Scientist: How does a minibinder hold a surface where acidic side chains, which prefer water, lie beside a tryptophan and leucines, which prefer cover? That is the problem at this site on a phosphoesterase from Chloroflexota.

The target sequence is: MLHRIGVISDTHLPQFKQLPEALWTHFADVELIIHAGDLSQLSVLSELETLAPVVAVQGNVELPEVVMQLPIKKEITVGGCRIGIVHILGSAQAYPQTARREFPLARVVVFGHSHNPYNEEHAGQLLFNPGSATDRRHQPTCSLGMLTIDDQDGSVHGETIPLPR

The starting binder is: MKYERFVFKLKNPMLLKEFVEKFFEELKGKKVELKEVFKAENSARFESEDGKYSLIAVFFPGEELTTYLLFIKNLN

Colleague: Every structure and outcome we discuss is a model's prediction, and none is an experimental measurement. Each variant is compared with its parent, the best design so far.

Scientist: What does Y3I/F38I do to the starting binder?

Colleague: The modelled interface improves, and this becomes the parent. Loop residue 3 leaves target Glu49 and Thr50 for Asp29, while residue 38, on strand 2, moves from target Ser43 and Ser46 onto Glu49 and Thr50. The binder shifts, losing a salt bridge to target Lys17 but gaining a hydrogen bond to Thr25. Smaller side chains may permit this new seating, though neither substitution can be credited alone.

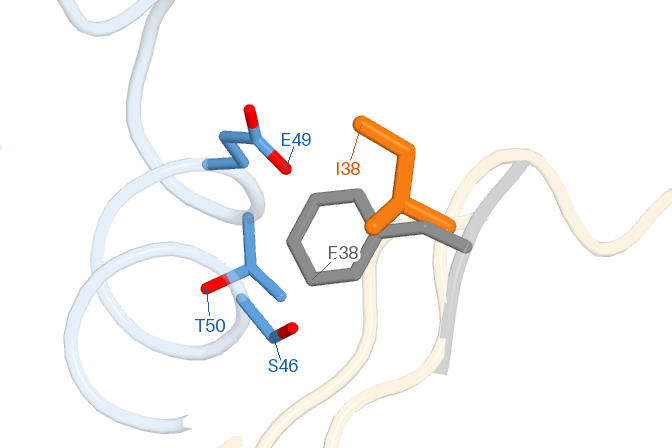
F38I near target Ser46, Glu49 and Thr50, with the old binder laid onto the new pose, the old side chain gray, the new one orange and target residues blue. Only one of the repeated predictions is pictured each time, with dashes for its possible hydrogen bonds; only those that persist from model to model count as bonds in the text.

Scientist: And S43L/F59T, on strands 3 and 4?

Colleague: It ranks far lower, with no reliable placement on the target. In the parent, binder Ser43 lies against target Trp24 and hydrogen-bonds to Glu47 and Thr50, whereas binder Phe59 only grazes target Gln18. Leucine adds bulk and removes a hydroxyl, so I suspect position 43, without excluding 59.

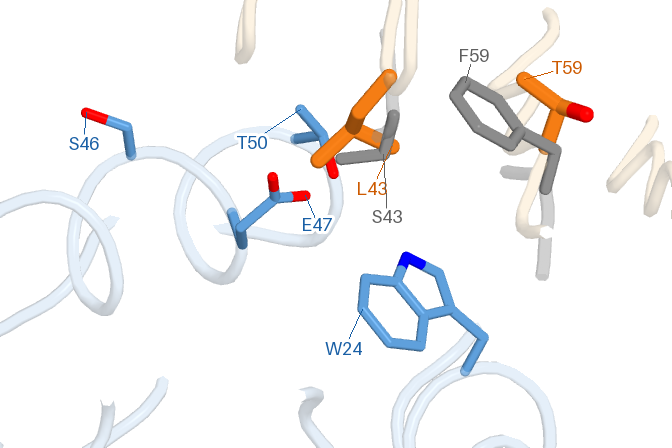
S43L/F59T laid onto the parent's pose, with target Trp24, Ser46, Glu47 and Thr50.

Scientist: What about A40H, on strand 2?

Colleague: The modelled interface deteriorates sharply. Histidine touches target Ser46 and Glu47 as alanine does, but binder residues 41 to 43 lose their backbone hydrogen bonds to Glu47. The ring probably keeps that stretch from closing around the acidic side chain.

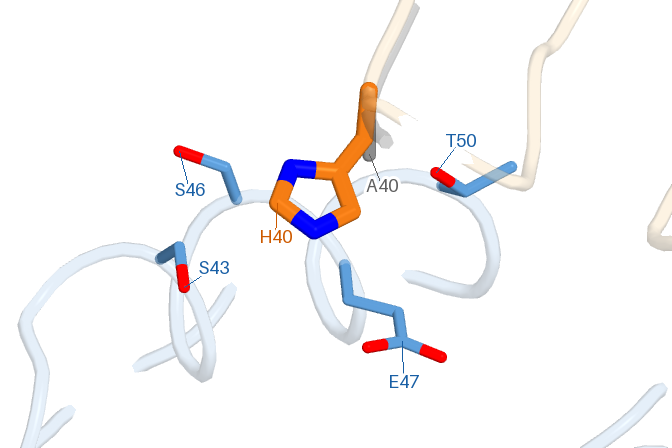
A40H beside target Ser43, Ser46, Glu47 and Thr50.

Scientist: How does R5K/L27V fare?

Colleague: It ranks higher, and both substitutions carry forward. On strand 1, Lys5 keeps arginine's hydrogen bond to target Thr25 without its packing there. Residue 27, in helix 1, has no lasting target contact either way. Elsewhere, binder Ile3 gains target Ala28 and binder Phe60 gains target Gln18, perhaps through a small settling of the sheet.

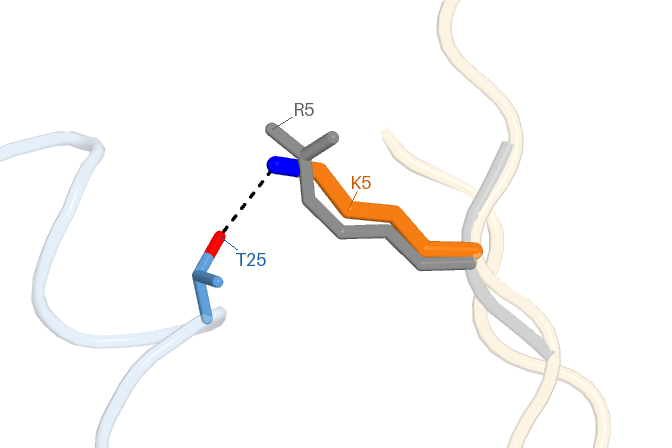
R5K beside target Thr25.

Scientist: What happens with I38Q/R45Y?

Colleague: This one ranks far lower and has no dependable pose. The parent's Ile38 rests on target Glu49 and Thr50, and its Arg45, on strand 3, lies against Thr50 and hydrogen-bonds to its backbone. A polar amide at 38 and a rigid ring at 45 could each disturb that arrangement.

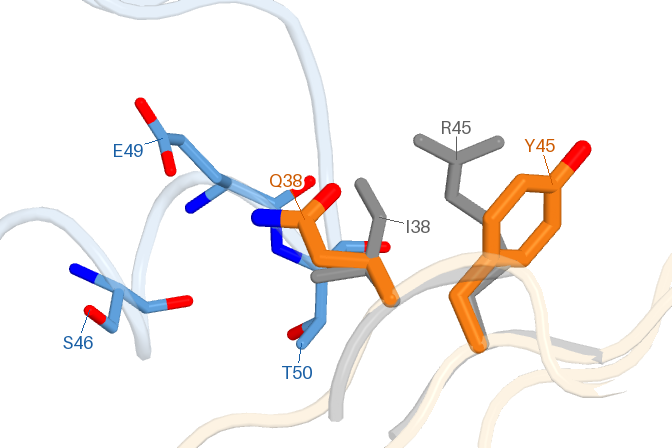
I38Q/R45Y laid onto the parent's pose, with target Ser46, Glu49 and Thr50.

Scientist: And E18S/R45K?

Colleague: The modelled interface deteriorates greatly, leaving the binder's position uncertain. Binder Glu18, in helix 1, has no persistent target contact, which points toward Arg45. Lysine keeps the charge but may not reproduce arginine's reach and bond to target Thr50. An effect of Ser18 on the helix remains possible.

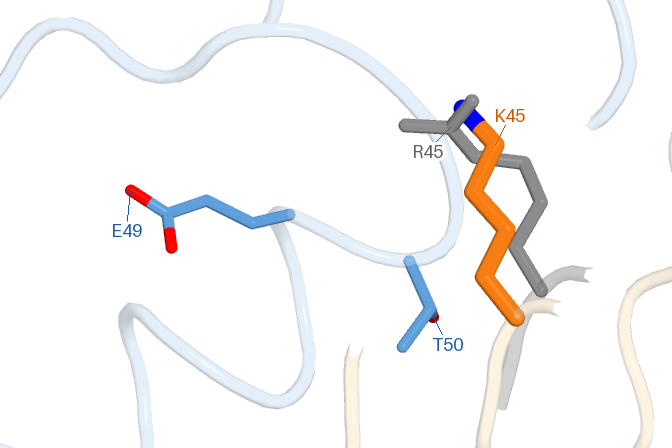
R45K near target Glu49 and Thr50.

Scientist: Where does S43R/A44Q rank?

Colleague: Far below the parent, with no trustworthy pose. On strand 3, binder Ala44 only brushes target Thr50, while binder Ser43 nestles among target Trp24, Glu47 and Thr50. Arginine complements glutamate's charge but may be too large here, and the glutamine could contribute too.

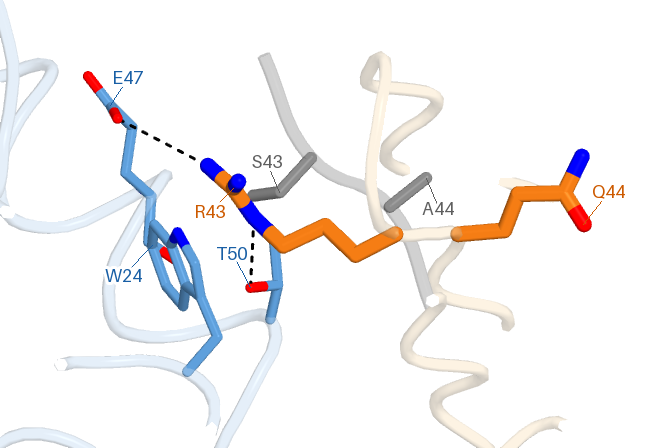
S43R/A44Q with target Trp24, Glu47 and Thr50.

Scientist: What about N42Y, in the loop before strand 3?

Colleague: The modelled interface improves, making this the parent. Tyr42 retains asparagine's backbone hydrogen bond to target Glu47 and adds packing against Gln18 and Glu47. Its broad ring seems to cover more of the target while leaving the loop's bonding intact.

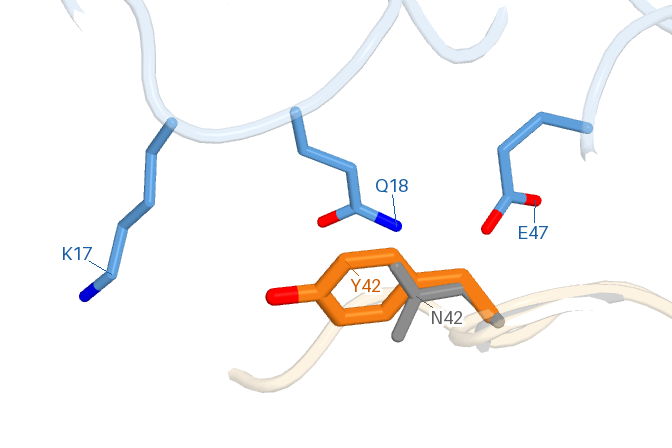
N42Y near target Lys17, Gln18 and Glu47.

Scientist: What does V27L do, restoring the leucine in helix 1?

Colleague: The ranking is essentially unchanged, so the parent keeps Val27. Neither side chain steadily touches the target, which suggests that R5K accounts for the gain from R5K/L27V.

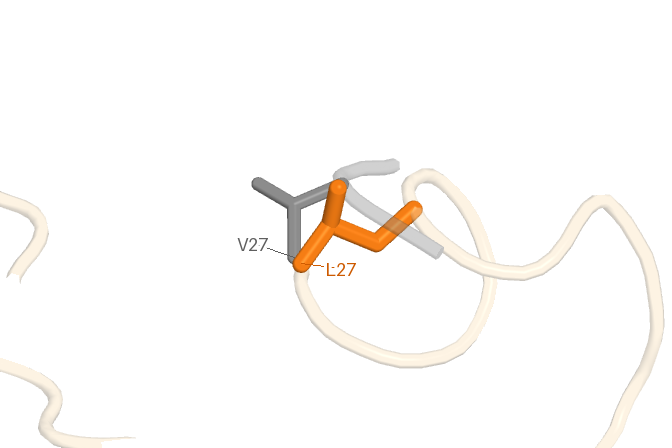
V27L, with no target residue close enough to draw.

Scientist: And A44Q by itself?

Colleague: It ranks lower. Residue 44 still only skims target Thr50, but binder Arg45 loses its bond to that residue's backbone, and binder Glu41 comes close to target Glu47. The missing bond and the like charges plausibly outweigh new packing between binder Ile56 and target Thr50.

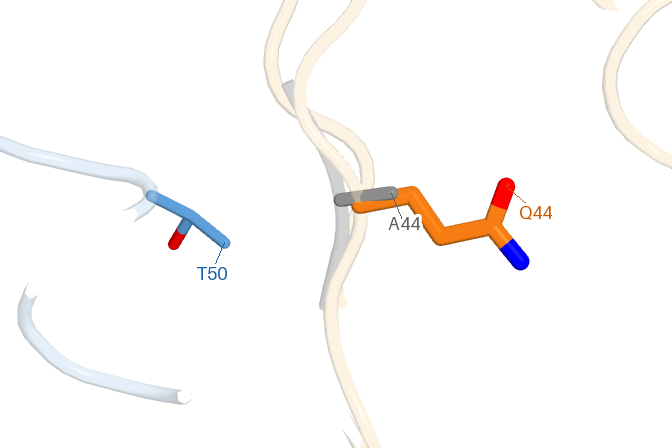
A44Q beside target Thr50.

Scientist: How about F59P/F60H, on strand 4?

Colleague: The modelled interface deteriorates severely, and no convincing pose emerges. The parent's Phe59 hydrogen-bonds through its backbone to target Gln18, and its Phe60 covers target Gln18, Pro20, Glu21 and Trp24. Proline lacks a backbone NH and can distort a strand, while histidine is smaller and more polar than phenylalanine. Either could be responsible.

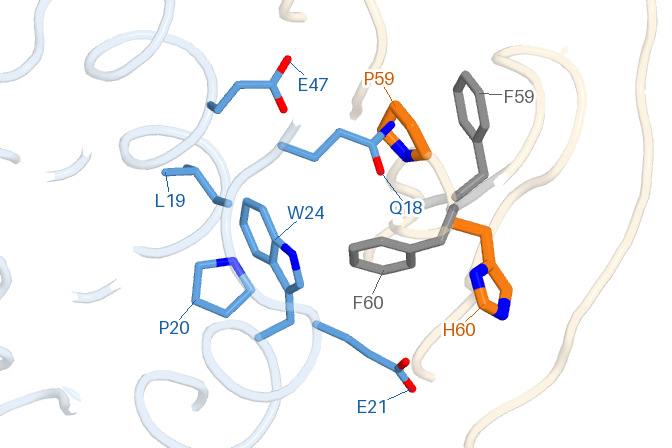
F59P/F60H with target Gln18, Leu19, Pro20, Glu21, Trp24 and Glu47.

Scientist: What comes of E41F/A44T?

Colleague: That variant ranks lower. Loop residue 41 keeps its backbone bond to target Glu47, and residue 44 stays marginal to target Thr50. Binder Phe60 loses target Pro20 while binder Ile56 gains target Thr50. These contacts don't clearly explain the decline.

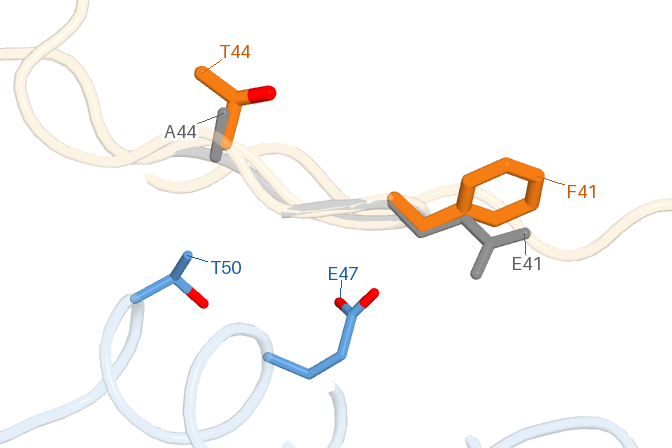
E41F/A44T near target Glu47 and Thr50.

Scientist: And I38Q/S43A?

Colleague: It ranks much lower and cannot be placed with confidence. Alanine is small, but lacks the hydroxyl that binder Ser43 offers target Glu47 and Thr50. Meanwhile, glutamine replaces the nonpolar side chain resting on target Glu49 and Thr50. Their effects cannot be separated.

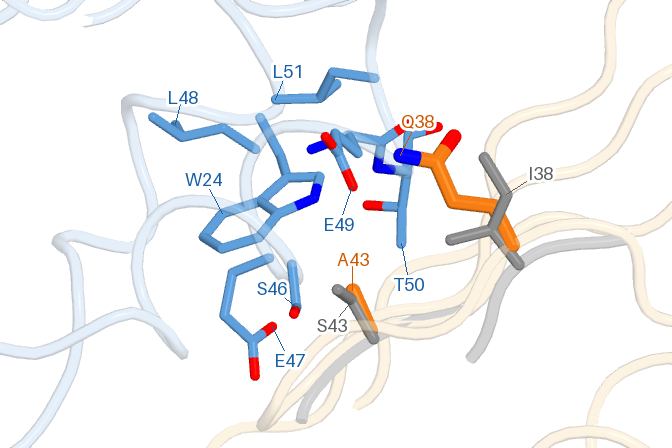
I38Q/S43A laid onto the parent's pose, with target Trp24 and Ser46 through Leu51.

Scientist: What does V20A/F59I give?

Colleague: The modelled interface deteriorates, though the contacts don't show why. Binder residue 20, in helix 1, has no steady partner on the target before or after, and Ile59 preserves the backbone bond to target Gln18. Altered packing within the binder is one possibility.

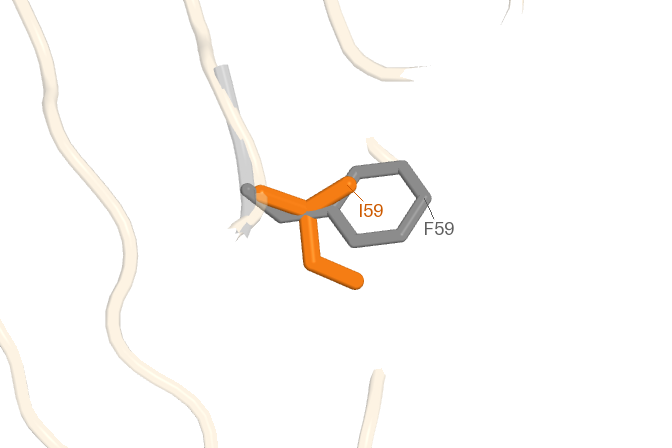
F59I, with no target residue near enough to show.

Scientist: How does I38L/S43R compare?

Colleague: It ranks far lower, without a credible pose. Leucine stays nonpolar but changes the shape facing target Glu49 and Thr50. Arginine again replaces the small serine bonded to target Glu47 and Thr50. Crowding would fit both S43R variants, although neither isolates it.

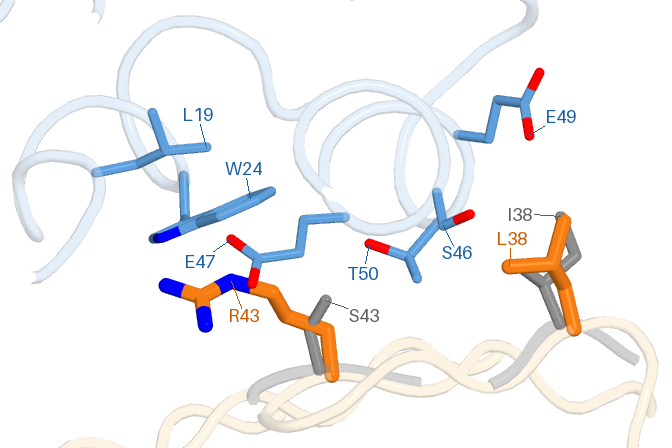
I38L/S43R with target Leu19, Trp24, Ser46, Glu47, Glu49 and Thr50.

Scientist: And the loop substitutions I3W/Y42N?

Colleague: Together they rank lower. Residue 3 leaves target Ala28 and Asp29 to lie on Glu49 and Thr50, bonding to Glu49's backbone. Binder Asn42 keeps target Gln18 but loses Glu47. The pose shifts: binder Arg45 gains a salt bridge to target Glu49, but binder Ile38 loses Glu49 and Thr50, and Lys5 its bond to target Thr25. As with the starting tyrosine, a large ring at 3 may compete with residue 38 for one patch.

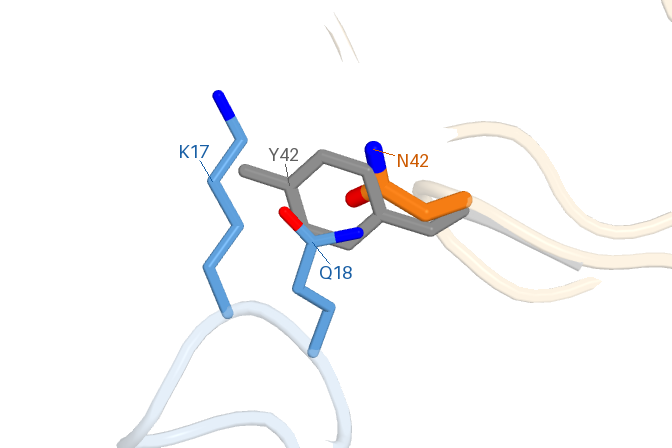
Y42N near target Lys17 and Gln18, with the old binder laid onto the new pose.

Scientist: What about V58L/F59S, on strand 4?

Colleague: The modelled interface deteriorates steeply. Residue 58 still meets target Trp24, and residue 59 still bonds to target Gln18. The losses lie elsewhere: binder Ile3, Lys5 and Ser43 give up contacts with target Asp29, Thr25 and Thr50, respectively. Extra bulk at 58 or the missing ring at 59 may change how the sheet sits.

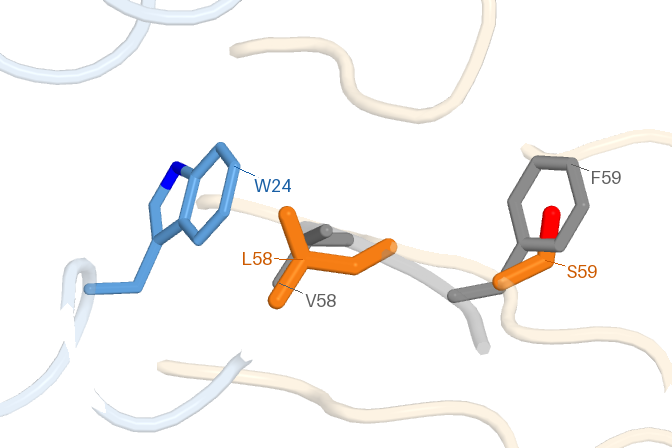
V58L/F59S near target Trp24.

Scientist: And P61T, on the same strand?

Colleague: It ranks far lower, with no well-defined pose. Binder Pro61 hardly reaches target Gln18, so direct contact explains little. Proline's constrained backbone may help position its neighbour Phe60.

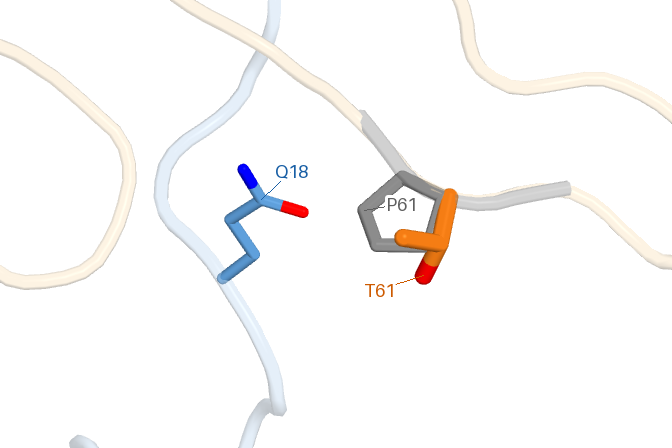
P61T laid onto the parent's pose, with target Gln18.

Scientist: Which design is best overall?

Colleague: The one carrying Y3I/R5K/L27V/F38I/N42Y. It ranks far higher than the start, and its interface is confidently predicted.

Its sequence is: MKIEKFVFKLKNPMLLKEFVEKFFEEVKGKKVELKEVIKAEYSARFESEDGKYSLIAVFFPGEELTTYLLFIKNLN

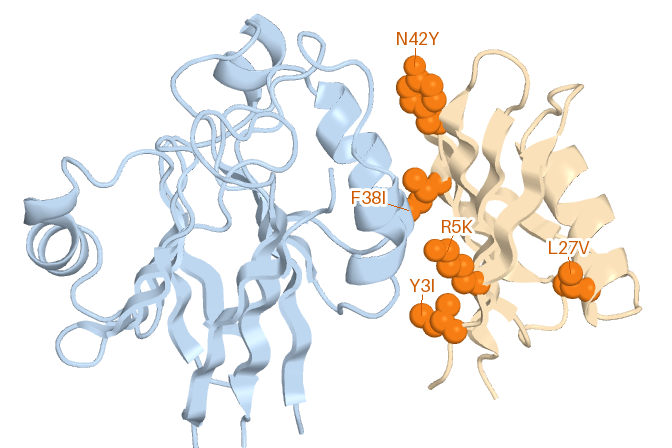
The whole final complex, with the target pale blue, the binder pale orange and side chains that differ from the start as orange spheres.

Scientist: So what does this target want from a binder?

Colleague: The predictions favor a sheet that covers target Trp24 with nonpolar side chains, here binder Val58, Phe60 and Phe71, and meets target Glu47 with backbone hydrogen bonds from binder residues 41 to 43. Around those bonds, they favor a small Ala40, an aromatic Tyr42 and probably a small hydroxyl-bearing Ser43. Binder Ile38 and Arg45 hold the region around target Thr50, while binder Ile3 covers target Ala28 and Asp29 and binder Lys5 bonds to target Thr25.

They disfavor added bulk at binder positions 40 and 44, and threonine in place of Pro61. Paired substitutions also caution, less conclusively, against a large ring at 3 and against replacing the binder's Ile38, Ser43, Arg45, Phe59 or Phe60. Although the site is acidic, fit and hydrogen-bond geometry appear to count for more than positive charge alone.